Biochemist: The target is a CdiI immunity protein domain-containing protein from Luteitalea sp.: MRSRKARTQGKRRRAKPVLVAVFPELTQVLQGYLHEDFGIEHGSAHEAIAAYRADASDEERARFNREVGRFLRMVHGARISAIRRILARDFRSAWAPRSVAELRSVLFDREDESKSL

The starting nanobody, numbered sequentially along its chain, is: QVQLQESGGGLVQSGGSLRLSCAASRNISSFFSHGWYRQAPGNQRELVASIYKNGHTFYVDSVKGRFTISRDIAENTVYLQMNSLNPEDTAVYYCKGYAYDDWYFDDYWGKGTQVTVSS

This is the structural model for those sequences.
Amino acid sequence: MRSRKARTQGKRRRAKPVLVAVFPELTQVLQGYLHEDFGIEHGSAHEAIAAYRADASDEERARFNREVGRFLRMVHGARISAIRRILARDFRSAWAPRSVAELRSVLFDREDESKSL
Amino acid sequence: QVQLQESGGGLVQSGGSLRLSCAASRNISSFFSHGWYRQAPGNQRELVASIYKNGHTFYVDSVKGRFTISRDIAENTVYLQMNSLNPEDTAVYYCKGYAYDDWYFDDYWGKGTQVTVSS
């Protein structure tokens, strides 16, 4: 009966990535707002995240902020090339930040944090 | 299985208008966004306009002011009104739905409808 499980599960080729399960709100933002046309539609990654924050509820923004904090701690010290691979492969985002500074600036949305950058 | 079906293409003279429709087999409110794309022979498929679930719209510069994307939830249909058409608008036009499905967002494409603008 091994074939029945493989036969019916097209989702096997799209196996649940561990990071998608751990970062559900971040995943939806990275895919939904930072998709392959985000530069044309929003202008920049900053503007795409601003659009998300304008659309989101207080609870969604709070979850996103917590997940961003956790994500940034997880990748602390990693090279930007490794982070870009995680974003592309695990999160299926079209956004390829050029530096850790850009990564933090786009994702971390606090007035004091954005001003201190 | 999600299906999108375009209609309303055809031959029109320069300066004319057409309205494209995109009927969906699932509730269009369940999509994060819809888009219209076009592809002329020998070119890459390019974004024309998009509409988000919250009603925000986007247009590329070449169609801004001439094209209007809209949707009708009751008719479960997305529209592209194309005015002041010129020969450079000649292309196959595709409807795209973008929605969270399973673990990821997926693109759902229609088969396209030909728009031909004669001089």

Where do they meet?

Structural biologist: At a mostly helical site. The binder's CDR1 lies against target Gly32 and Tyr33, CDR2 faces His35, Glu41, His42 and Asp55, and CDR3 reaches Val20, Gln31 and Arg92. All structures and binding effects here are computed, not measured, and may be mistaken.

Biochemist: What does Ser50Asn + Tyr98Gly do to the binder?

Structural biologist: It is strongly disfavored by the calculation, which finds no reliable pose. Ser50 in CDR2 normally hydrogen-bonds to target Glu41, and Tyr98 in CDR3 to the backbone of target Gln31. Either substitution could be responsible.

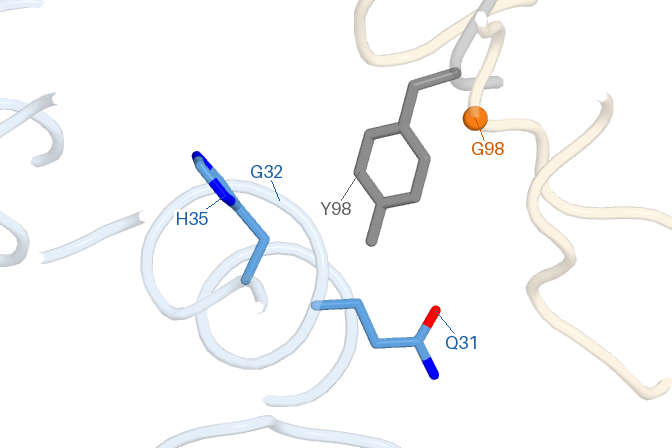
Tyr98Gly near target Gln31, Gly32 and His35, with the old side chain gray, the new orange and target residues blue. Each close-up shows one of several predicted models, with close polar atoms joined by dashes; a bond that most other predictions lack is treated as absent in the text.

Biochemist: And Ser33Arg + Asn54Gly?

Structural biologist: This mutant is predicted to stabilize the complex and becomes the baseline. In CDR1, Ser33 has no lasting contact, whereas the long, positive arginine lies along target His35 and forms a salt bridge with Glu41. That may outweigh losing the hydrogen bond from binder Asn54 to target Asp55.

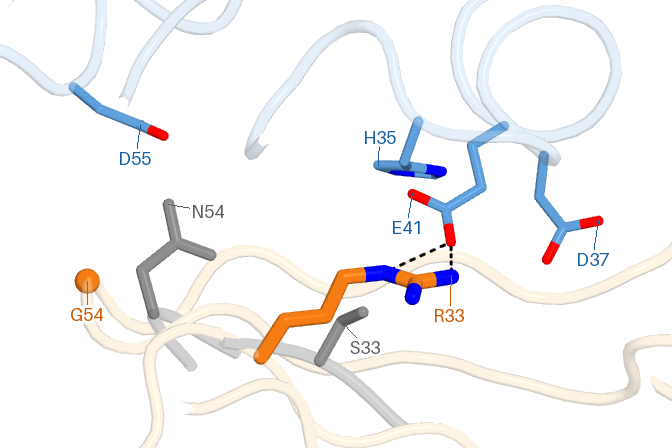
Ser33Arg + Asn54Gly near target His35, Asp37, Glu41 and Asp55.

Biochemist: What about Tyr52Asn + Tyr104Lys + Asp107Glu?

Structural biologist: Large destabilization is predicted, with a shifted pose. In CDR2, Tyr52 hydrogen-bonds to target His35, Glu41 and His42, while the shorter asparagine bonds only to target Tyr33. In CDR3, lysine abandons Tyr104's contacts, including target Val20 and Arg92, and Glu107 still puts negative charge near target Glu36.

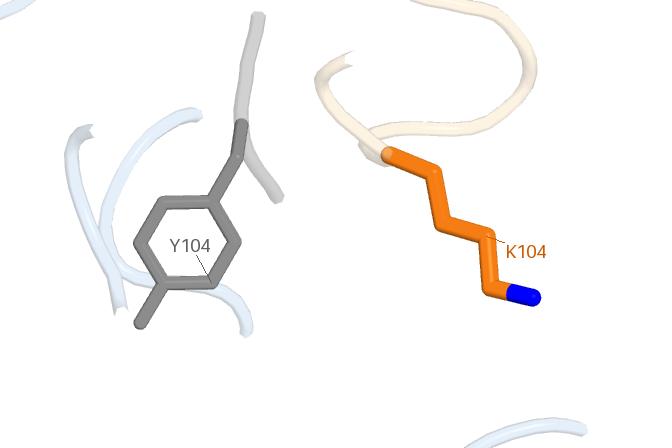
Tyr104Lys, with the old binder laid onto the new pose and no target residue close enough to draw.

Biochemist: How does Arg33Tyr + Asp106Glu fare?

Structural biologist: The calculation heavily disfavors it and cannot place the binder with confidence. Asp106 has no stable contact in this baseline, so suspicion falls on replacing the flexible arginine beside target Glu41 with a rigid, neutral ring.

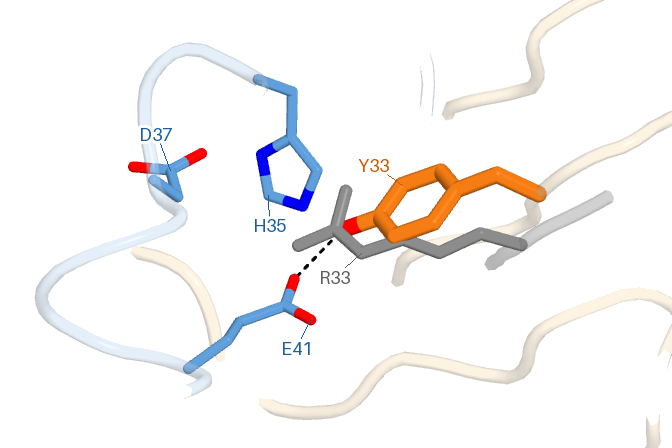
Arg33Tyr near target His35, Asp37 and Glu41.

Biochemist: What happens with Phe32His + Tyr100Phe + Phe105Leu?

Structural biologist: The calculation favors it, making it the new baseline. His32 keeps a ring against target Gly32 and Tyr33 and adds a hydrogen bond to the Gly32 backbone, which phenylalanine's side chain cannot do. In CDR3, Phe100 touches target Gln31 as well as Gln28, and the smaller Leu105 retains the backbone bond to Gln31. The pose shifts, and binder Arg33 trades its salt bridge for a bond to the same Gly32 backbone. No substitution can be credited alone.

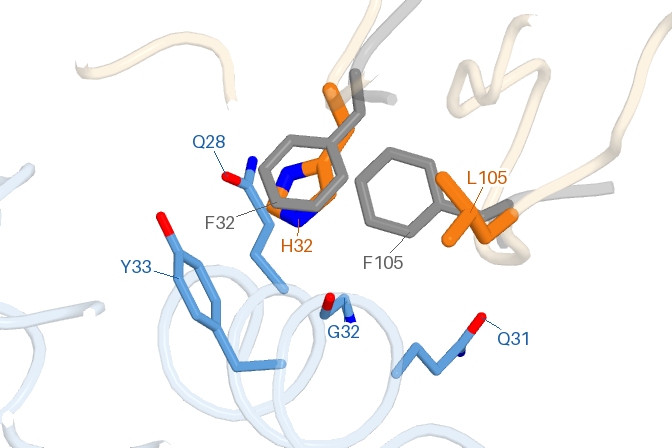
Phe105Leu + Phe32His near target Gln28, Gln31, Gly32 and Tyr33.

Biochemist: And Tyr52Phe + Asp102Leu + Leu105Met?

Structural biologist: They are predicted to destabilize the complex greatly. Met105 preserves leucine's contacts, and neither residue at 102 engages the target. Phe52, however, lacks the hydroxyl and loses the hydrogen bonds to target His35, Glu41 and His42, the likeliest cause. The binder shifts, and His32 loses its snug fit.

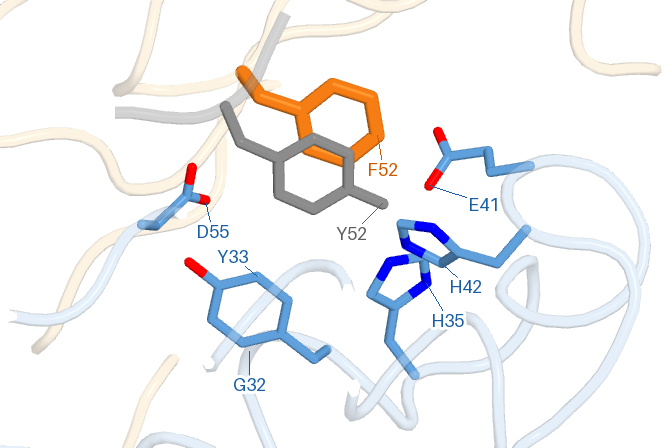
Tyr52Phe near target Tyr33, His35, Glu41 and His42.

Biochemist: What about Ala99Ile + Trp103Tyr in CDR3?

Structural biologist: Stabilization is predicted, so both enter the baseline. Like tryptophan, Tyr103 covers the nonpolar target residues Val20 and Ala21 and bonds through its backbone to Gln31. Position 99 stays out of steady contact, so the contacts don't explain the gain.

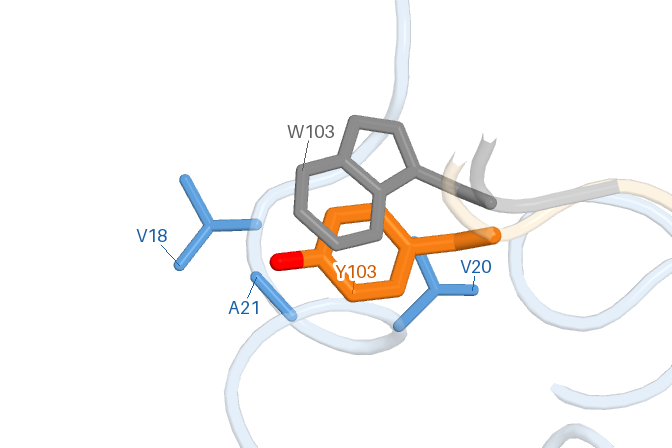
Trp103Tyr near target Val18, Val20 and Ala21.

Biochemist: How about Gly55Tyr + Tyr104Arg + Leu105Arg?

Structural biologist: This mutant is strongly disfavored by the calculation. Arg105 gains a salt bridge to target Glu36, and Tyr55, like glycine, only grazes target Asp55. But Arg104 replaces a ring nestled against target Val20 and Arg92 with a positive charge that probably repels Arg92.

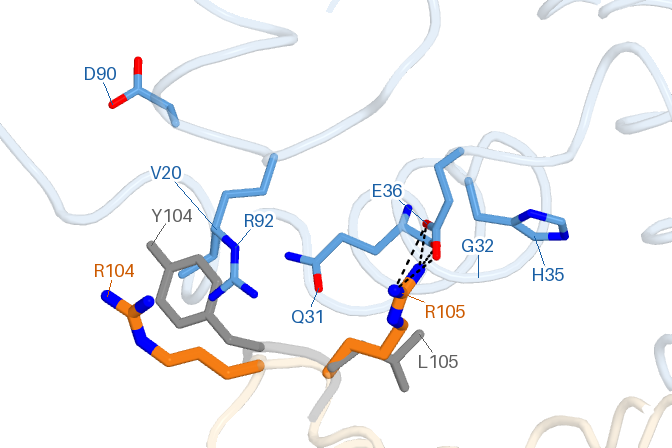
Tyr104Arg + Leu105Arg near target Val20, Gln31, Glu36 and Arg92.

Biochemist: And Gly55Lys + Asp101Tyr + Tyr104Glu?

Structural biologist: That combination is predicted to destabilize the complex. Glu104 forms a salt bridge with target Arg92 but gives up Val20, while positions 55 and 101 still contribute little contact. An exposed ion pair may be a poor exchange for a ring covering nonpolar surface.

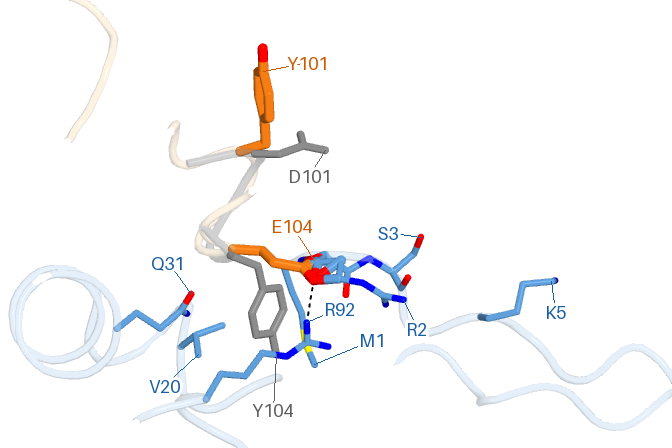
Tyr104Glu + Asp101Tyr near target Lys5, Val20, Gln31 and Arg92.

Biochemist: What does Arg26Asp + Phe58Leu + Tyr104Asp give?

Structural biologist: A large predicted destabilization and a shifted pose. Asp104 also pairs with target Arg92 at the expense of Val20. In CDR2, the smaller Leu58 touches target Glu41 and His42 but loses phenylalanine's hydrophobic contact with Ile40, so the cost may be shared. Position 26 makes no regular contact.

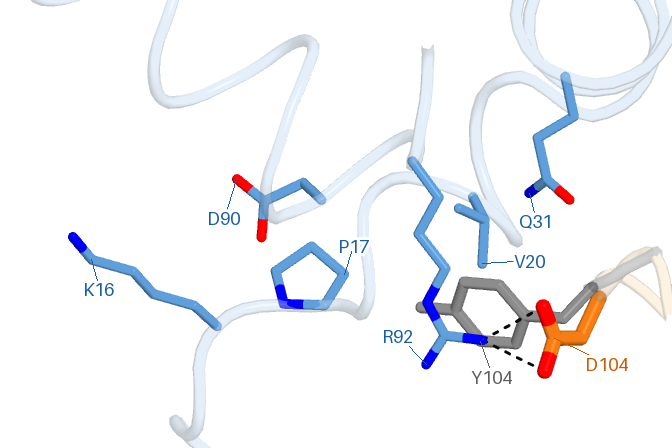
Tyr104Asp near target Val20, Gln31, Asp90 and Arg92.

Biochemist: What about Tyr52Leu + Asp101Asn?

Structural biologist: The calculation disfavors it by a wide margin. Leu52 still touches target Tyr33 but cannot hydrogen-bond to His35, Glu41 or His42. Position 101 engages nothing either way, which points to the lost tyrosine. Binder Arg33 regains its salt bridge, evidently without compensating.

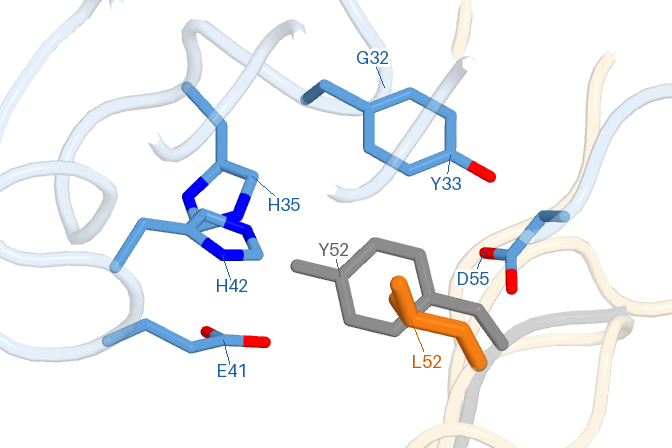
Tyr52Leu near target Tyr33, His35, Glu41 and His42.

Biochemist: And His32Phe + Arg33His + Tyr104Phe?

Structural biologist: The complex is predicted to be destabilized. Phe104 keeps target Val20 and Arg92, so the clearer change is in CDR1. Both substitutions there give up hydrogen bonds to the target's Gly32 backbone, which may cost more than His33 gains by bonding to target Glu41.

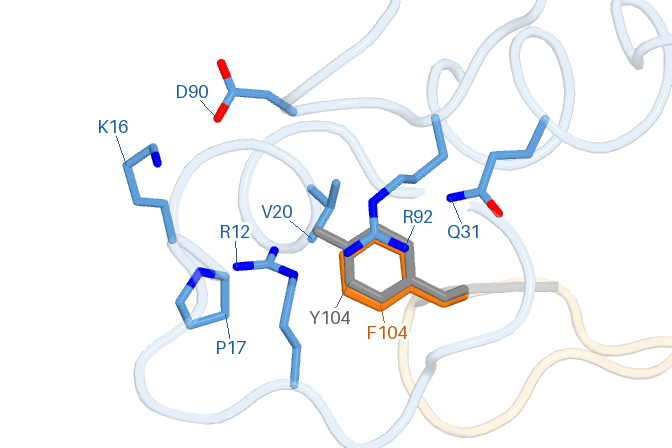
Tyr104Phe near target Val20, Gln31, Asp90 and Arg92.

Biochemist: How does Arg33Tyr + Phe58Pro do?

Structural biologist: It is sharply disfavored by the calculation, and no dependable pose emerges. That echoes the earlier Arg33Tyr mutant, although proline also removes the ring against target Ile40 and Glu41 and may distort the binder's backbone.

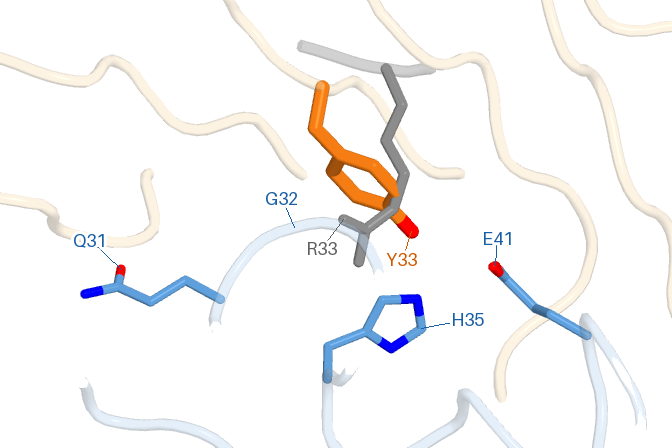
Arg33Tyr near target Gln31, Gly32, His35 and Glu41.

Biochemist: What about Arg26Lys + Ser50Ala + Tyr52Ile?

Structural biologist: Substantial destabilization is predicted. Lys26 makes no lasting contact, but the other substitutions each remove a hydroxyl bonded to target Glu41. Ala50 merely brushes it, and Ile52 retains only target Tyr33. Burying a carboxylate without hydrogen-bond donors is generally costly.

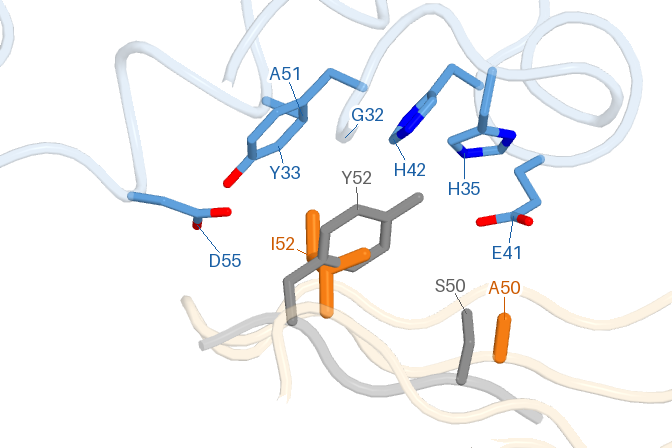
Tyr52Ile + Ser50Ala near target Tyr33, His35, Glu41 and His42.

Biochemist: And Tyr52Leu + Gly54Ala + Tyr103Phe?

Structural biologist: The calculation strongly disfavors this mutant, and the pose moves. Ala54 settles against target Asp55, and Phe103 keeps Val20 and Ala21 while losing its backbone bond to Gln31. Leu52 again forfeits tyrosine's hydrogen bonds, probably the main loss.

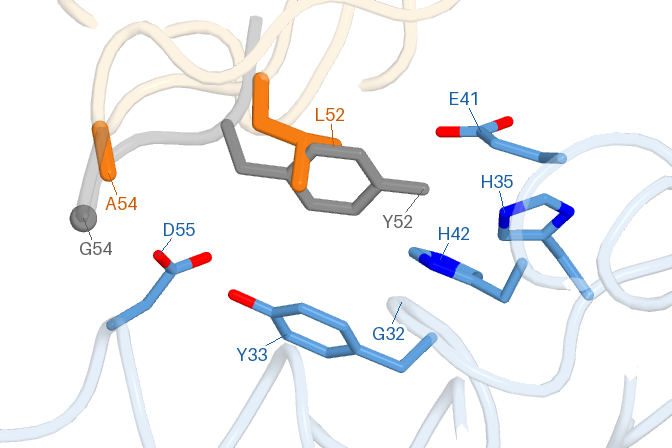
Tyr52Leu + Gly54Ala near target His35, Glu41, His42 and Asp55.

Biochemist: What does Thr57Ile + Asp101Glu + Asp107Ser do?

Structural biologist: It is predicted to stabilize the complex and is carried forward. None of these positions, in CDR2 and CDR3, touches the target consistently before or after, so the contacts leave the improvement unexplained.

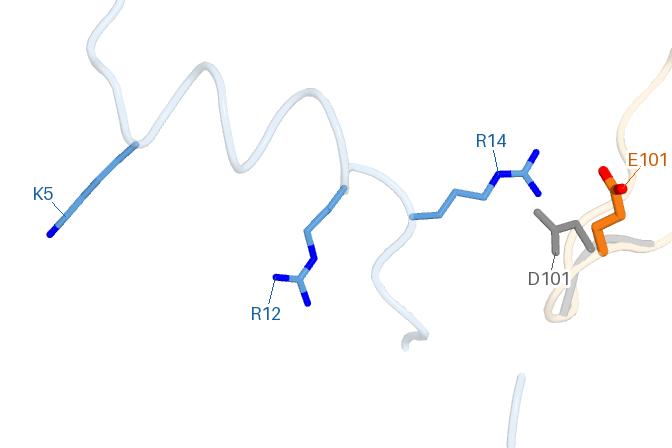
Asp101Glu near target Lys5, Arg12 and Arg14.

Biochemist: Which design is best overall?

Structural biologist: That mutant, which has a confidently modelled interface and is far more favored by the calculation than the starting nanobody. It carries Phe32His + Ser33Arg + Asn54Gly + Thr57Ile + Ala99Ile + Tyr100Phe + Asp101Glu + Trp103Tyr + Phe105Leu + Asp107Ser.

Its sequence is: QVQLQESGGGLVQSGGSLRLSCAASRNISSFHRHGWYRQAPGNQRELVASIYKGGHIFYVDSVKGRFTISRDIAENTVYLQMNSLNPEDTAVYYCKGYIFEDYYLDSYWGKGTQVTVSS

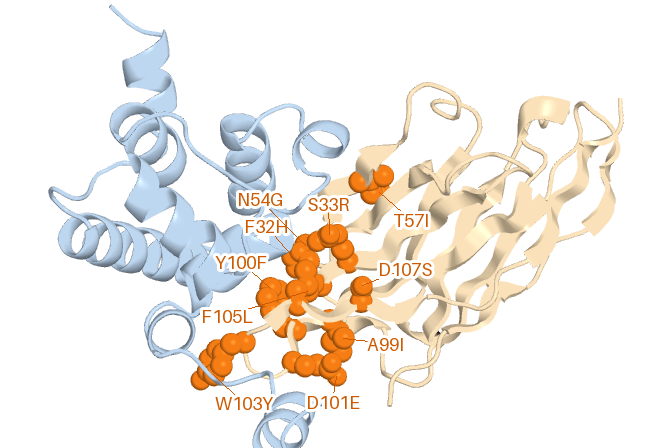
The final complex, with the target pale blue, the binder pale orange and side chains that differ from the start as orange spheres.

Biochemist: So what does this target want from a binder?

Structural biologist: The substitutions come in groups, so individual roles are inferences. The predictions favor tyrosine at binder position 52, hydrogen-bonding to target His35, Glu41 and His42, with the small hydroxyl-bearing Ser50 also serving Glu41. They favor the donors His32 and Arg33 at the target's Gly32 backbone, and Phe58 against target Ile40. In CDR3, they favor Phe100 and Leu105 around target Gln31, and aromatic rings at 103 and 104 over target Val20, Ala21 and Arg92.

They argue against replacing Tyr52, even with phenylalanine, against tyrosine at binder position 33, and against either charge at 104. Here, a new salt bridge is not predicted to make up for lost aromatic packing or hydrogen bonds.